A tyrosine on a loop, with a proline beside it, is the landmark of this site on a YCII-related domain-containing protein from Limosilactobacillus. Helices bearing several charged side chains supply most of the remaining surface.

Target sequence: MYLIDIRLKGDQVTEDQLTAHRQWFSRHFEAGDFLIVGPSKSRAQSGLILARQMARKDLDQIITEDAFYPAGADYLVNEFEAKLVADQIKGDA

The starting point was a helical minibinder of 77 residues: SLQARLAALERRRRRERRKHARFVARFRRRKENGELSPEQIAQNLATYQKMKRIIRSLWAAIDKVKARIERGEDEDQ

Computed backbone of the complex, before any changes:
Amino acid sequence: MYLIDIRLKGDQVTEDQLTAHRQWFSRHFEAGDFLIVGPSKSRAQSGLILARQMARKDLDQIITEDAFYPAGADYLVNEFEAKLVADQIKGDA
Amino acid sequence: SLQARLAALERRRRRERRKHARFVARFRRRKENGELSPEQIAQNLATYQKMKRIIRSLWAAIDKVKARIERGEDEDQ
């Protein structure tokens, strides 16, 4: 699985970019590529995505299609093994 | 038909996404190898943004056709 920390850069965030960004993650959530999507409550202009397991090149293609890529955001990607997964995850979201 | 329009739009979206992926891979490689001047980097970024706008426009067009199909609308043949 992948944890993606998206951190917006700069002061030039437009409503058109935000709309395209929201459409992008919503479409991948509906497709099952993104399992959890939400804004960070700890860092302004930041969001977190939990993505399903896939080839890294396929994740990279998805990231490169975001409205903020490459100059408008930093994408910190952490691939990890889902060793323990709780059944209650939907209950707390 | 709306079904035929949807299929055509989805084929075009797949094609444009492949072109975009190839462009990004080449741009990243050239940038990492120091093959691009600052002016060339700016030109590649502009081209890249145009490709993303095309893909976004295709997604919007697909959403509209899907909504019309869901409503059961008649279509031009």

All structures were computed, and each verdict on binding is a prediction drawn from a modelled interface, not a measurement. Every design was compared with its parent, the best design up to that point. Mutations are always in the binder.

The first design carried Q49→V in helix 2, where the glutamine grazed the target's loop residues A67, Y69 and P70. Set against its parent, it was predicted to be by far the weaker binder. No reliable model of the complex emerged. Valine is short, branched near the backbone and unable to form side-chain hydrogen bonds, so it may have suited both the helix and the facing loop poorly.

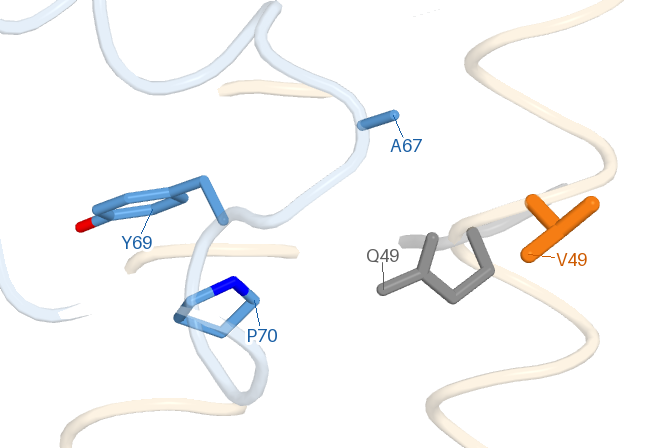
Q49→V is shown with the old side chain in gray, the new one in orange, and target residues A67, Y69 and P70 in blue. Only one of the repeated predictions is pictured each time, with dashes for its possible hydrogen bonds; some don't hold up in repeat predictions, and the text doesn't count them.

Q40→E put a negative charge on helix 2 at a position with no lasting target contact. The prediction was no gain and no loss, and the parent stayed. The glutamate did not engage the target either, which probably explains the indifference.

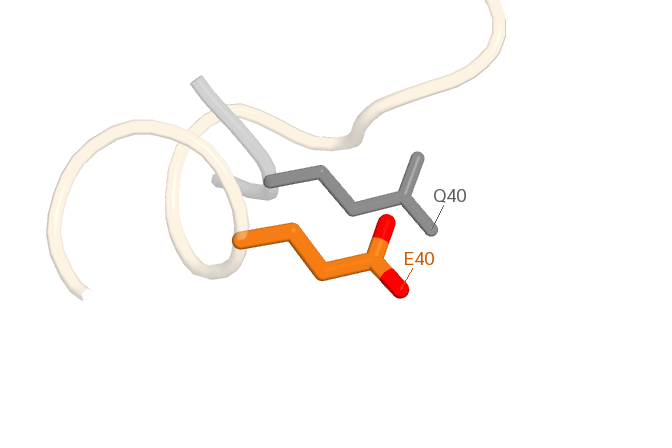
Q40→E is shown with no target residue near enough to draw.

R17→N replaced a helix 1 arginine that formed a salt bridge with the target's E65. The computed outcome for target engagement was a large loss, and the binder could not be placed with confidence. Asparagine has neither the charge nor the reach of arginine, which suggests that the salt bridge helped anchor this helix.

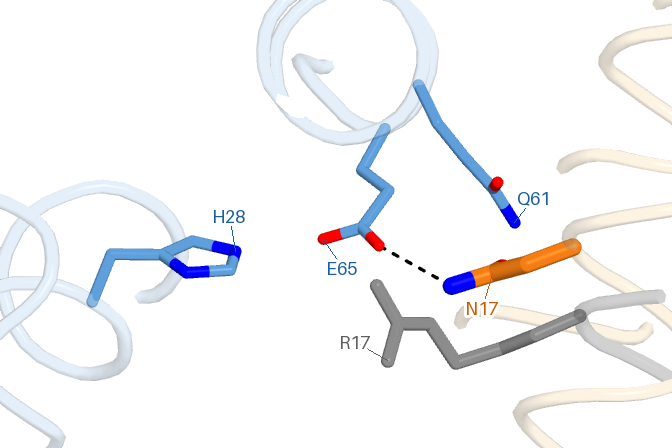
R17→N is shown with target residues H28, Q61 and E65.

W59→S removed a helix 2 tryptophan that lay against the target's R27. In the model, this seemed to hurt binding badly, and no trustworthy pose was found. An indole ring offers arginine a broad, electron-rich face, which a small serine presumably could not replace.

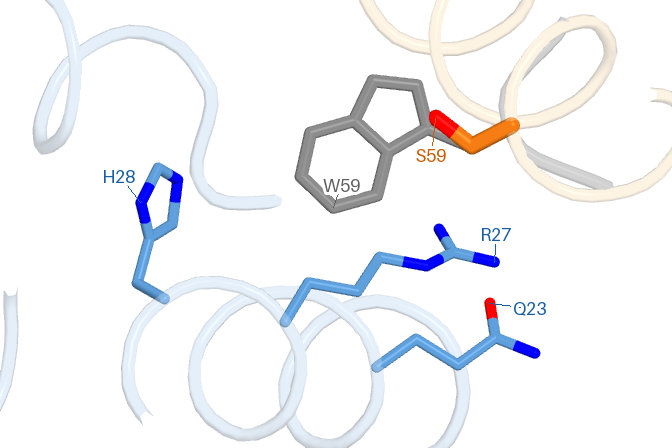
W59→S is laid onto the parent's pose, beside target residues Q23, R27 and H28.

R28→E reversed a charge on helix 1, where the arginine only brushed the target's Y69. Predicted binding went up, and this design became the parent. The glutamate formed a hydrogen bond with Y69, although the binder's Y48 stopped packing against the target's T64. A carboxylate is a good acceptor for a tyrosine hydroxyl, so the new bond was the likely source of the gain.

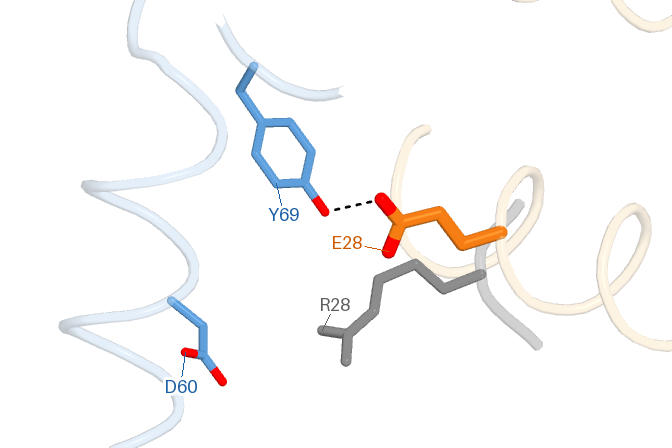
R28→E is shown with target residues D60 and Y69.

E75→D shortened an acidic loop residue near the binder's C-terminus that had no stable contact with the target. The design was predicted to bind neither more strongly nor more weakly, and it was set aside. The aspartate also stayed out of the interface, so this conservative swap apparently had little to disturb.

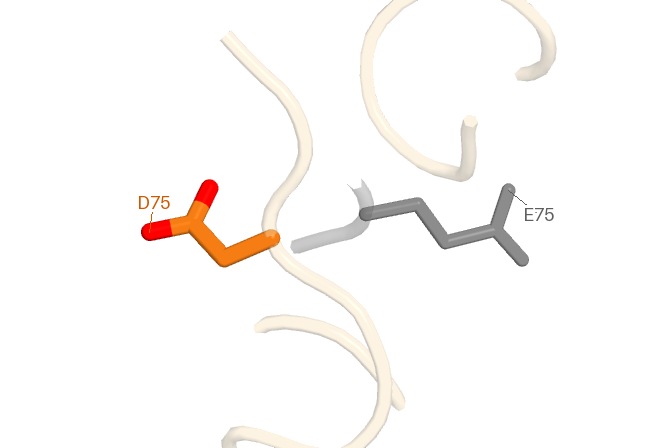
E75→D is shown with no target residue within drawing range.

W59→R exchanged the tryptophan resting on the target's R27 for an arginine. This was one to drop, as it was expected to bind far worse. The modelling settled on no convincing complex. A positive charge facing R27 may have been repelled, but neutral serine had also fared badly, so loss of the aromatic surface is the simpler shared explanation.

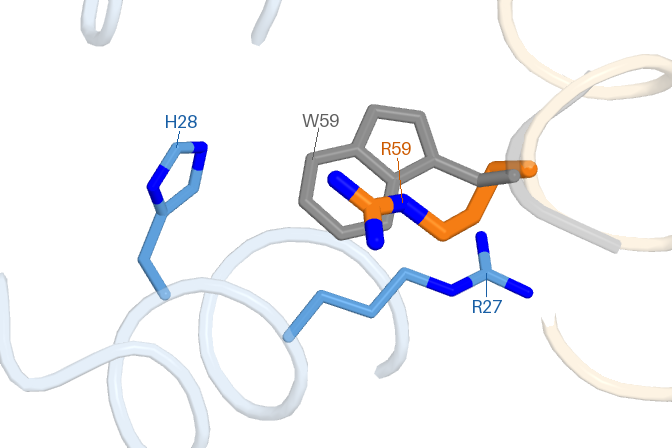
W59→R is laid onto the parent's pose, beside target residues R27 and H28.

R13→L in helix 1 and N44→D in helix 2 came together, at positions that made no consistent contact with the target. The result for predicted engagement was an improvement, and both were carried forward. Neither new residue took up a contact of its own. Elsewhere, the binder's W59 spread onto the target's Q23 and W24, while its D63 came near the like-charged target residue E30. An indirect effect on helix stability or seating is possible, but the contacts do not show how it arose or which mutation mattered.

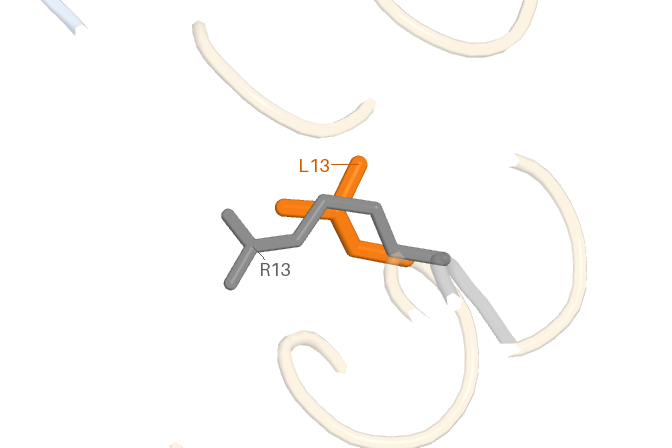
R13→L is shown with no target residue close enough to include.

R56→E reversed the charge of a helix 2 arginine that leaned on the target's A20. The mutation appeared to do great harm to modelled binding. E56 did form a salt bridge with the target's R27, and the binder's R17 gained a backbone hydrogen bond with the target's Q61, but W59 lost its hold on the target's Q23 and W24. The new ion pair may have come at the expense of more valuable packing, which is a reason to look beyond the mutated residue.

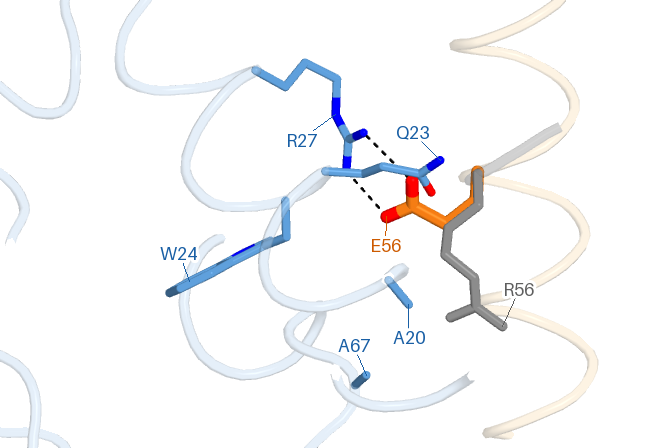
R56→E is shown with target residues A20, Q23, W24, R27 and A67.

W59→S was then combined with D63→Y. In the parent, W59 covered the target's Q23, W24 and R27, while D63 paired with R27 and sat near E30. Of the two designs, the new one was computed to be much the weaker binder. S59 hydrogen-bonded to R27, Y63 found no steady partner, and the binder's K66 no longer lay close to R27. Relief from like charges apparently could not repay the lost ring and salt bridge. The earlier serine design suggests that W59→S could account for much of the damage, but D63→Y was never isolated.

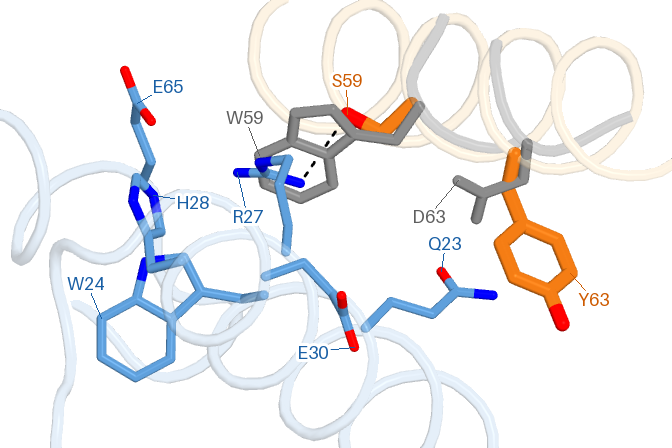
W59→S and D63→Y are shown with target residues including Q23, W24, R27 and E30.

V24→I and E28→K altered two helix 1 residues: a valine packed against the target's T64, and the glutamate that touched and hydrogen-bonded to its Y69. The design was dropped, with worse binding predicted. I24 only skimmed T64, and K28 made only slight contact with Y69. Lysine's poor contact echoed that of the original arginine and fits a preference for an acceptor there, although the isoleucine may share the blame.

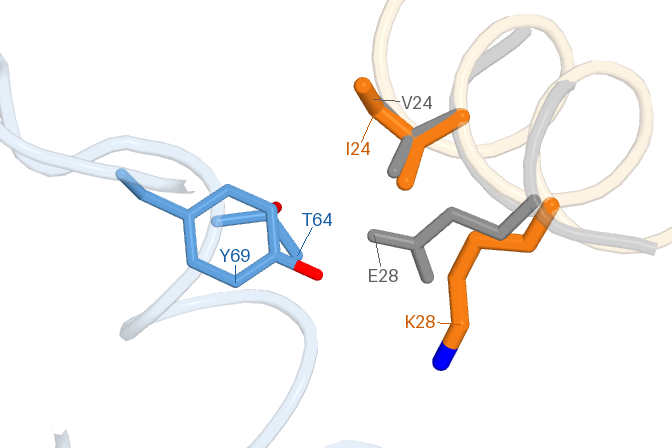
V24→I and E28→K are shown with target residues T64 and Y69.

H20→F swapped one ring for another on helix 1, where the histidine sat against the target's T64 and E65. For modelled engagement, the outcome was a loss. Phenylalanine touched the same two residues, and the binder's R17 even added a backbone hydrogen bond with the target's Q61, so the contacts do not explain the result. Perhaps a smaller, polar ring is a better neighbour for threonine and glutamate.

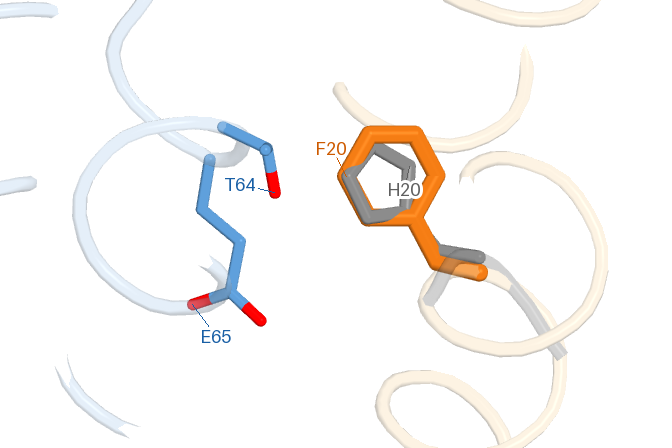
H20→F is shown with target residues T64 and E65.

Q49→M and R56→V made helix 2 more hydrophobic. The glutamine had lightly touched the target's A67, Y69 and P70, and the arginine had rested on its A20. Together, the mutations seemed to hurt predicted binding. M49 kept only a faint contact with A67, and V56 scarcely reached A20 and Q23. Both positions appeared to lose some grip, so neither mutation can be singled out.

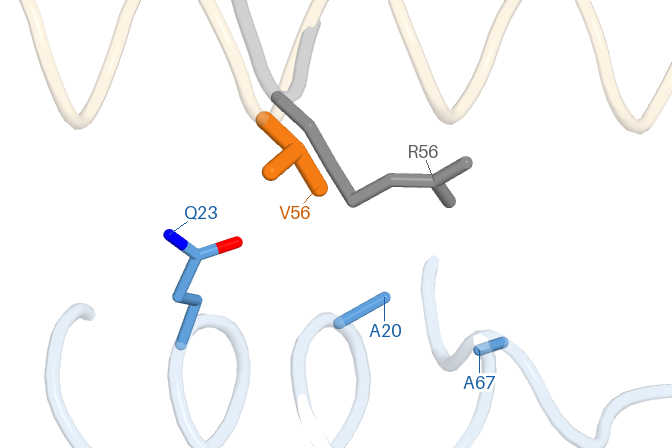
R56→V is shown with target residues A20, Q23 and A67.

V24→F enlarged the valine lying on the target's T64, while I62→V trimmed a helix 2 residue that just reached the target's R27. Computed binding went down. V62 still grazed R27, and F24 packed against both T64 and Y69. The binder's Y48 regained packing and a backbone hydrogen bond at T64 but left the target's P70. Its E28 also lost the hydrogen bond to Y69, and its R17 stopped packing against the target's E65. The bulky ring may have unsettled its neighbours, though the two mutations were not tested apart.

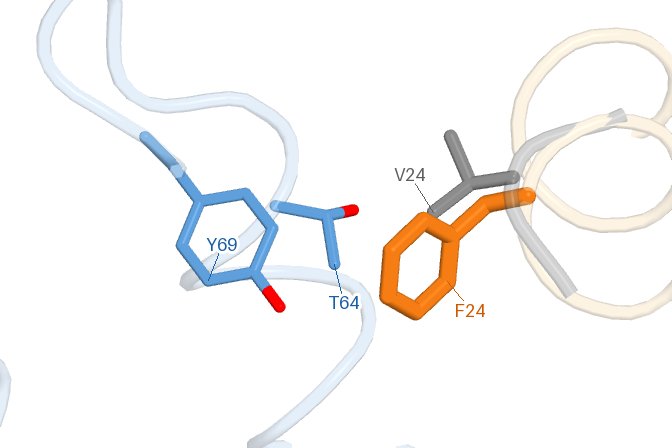
V24→F is shown with target residues T64 and Y69.

Y48→M replaced a helix 2 tyrosine that pressed against the target's Y69 and P70. This design was predicted to be much the stronger binder, and it became the parent. Methionine packed against P70 alone, so the contacts offer no direct explanation. A slimmer, flexible side chain may have fitted the proline more comfortably than a rigid ring did.

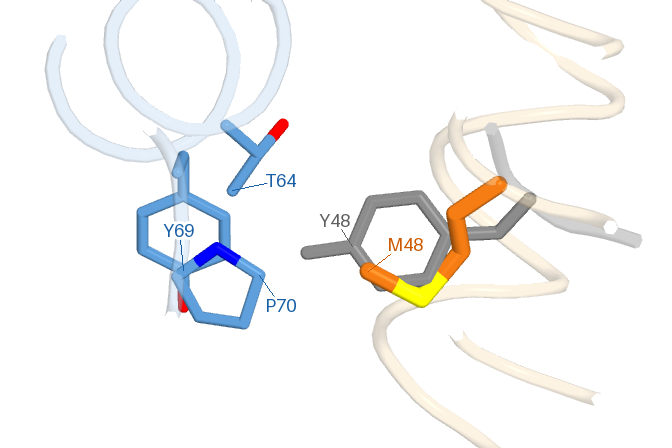
Y48→M is shown with target residues T64, Y69 and P70.

H20→K put a lysine in place of the histidine lying across the target's T64 and E65. It was discarded, since far worse binding was predicted. No dependable bound arrangement was found. Although lysine could in principle pair with E65, this design and the phenylalanine one together suggest that the position needed a compact polar ring more than charge or hydrophobic bulk.

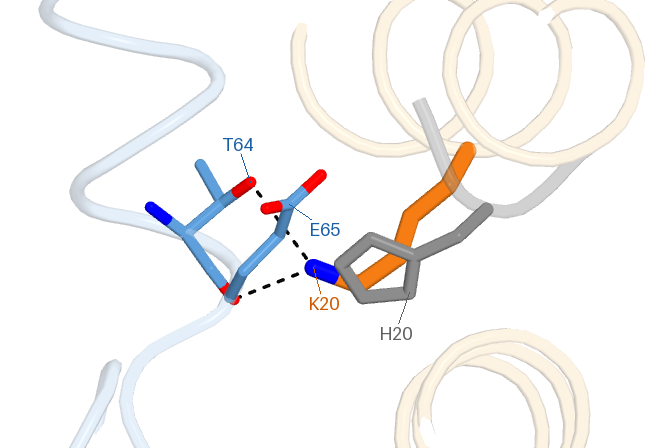
H20→K is shown with target residues T64 and E65.

The best design overall carried R13→L, R28→E, N44→D and Y48→M. Its interface was modelled with confidence, and it was predicted to bind far better than the start.

Final sequence: SLQARLAALERRLRRERRKHARFVARFERRKENGELSPEQIAQDLATMQKMKRIIRSLWAAIDKVKARIERGEDEDQ

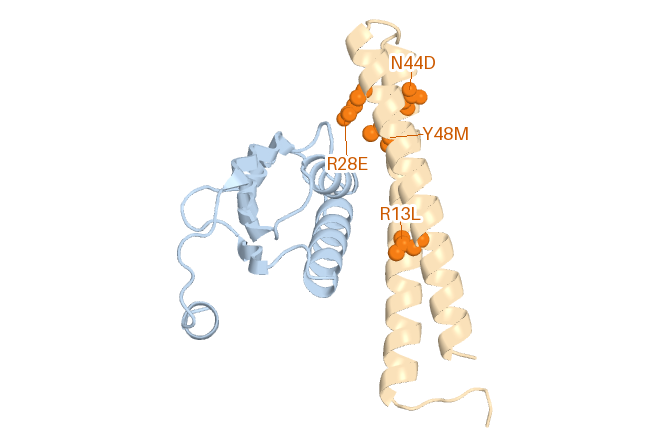
The whole final complex is shown with the target in pale blue, the binder in pale orange, and the side chains that differ from the start as orange spheres.

Against this target, the predictions favor a binder whose two helices share the interface. On helix 1, they favor a long positive side chain at 17 for the target's E65, histidine at 20 over T64 and E65, and a hydrogen-bond acceptor at 28 for Y69. Small nonpolar residues at 21 and 24 filled the space against the target's Q61 and T64.

On helix 2, they favor flexible, hydrophobic methionine at 48, which joined the binder's L45 against the target's P70. Polar side chains served the target's backbone in the best design, with Q49 hydrogen-bonding to Y69, and K52 to T64, D66 and Y69. Further along, the preferred arrangement was arginine at 56 against the target's A20 and Q23, tryptophan at 59 across Q23, W24 and R27, and an acid at 63 paired with R27. The binder's L13 and D44 lay outside the interface and are supported only as a pair.

The predictions argue against giving up the binder's W59, R17 or H20, and against valine at 49 or an acid at 56. More tentatively, they discourage extra bulk at 24 and a positive charge at 28.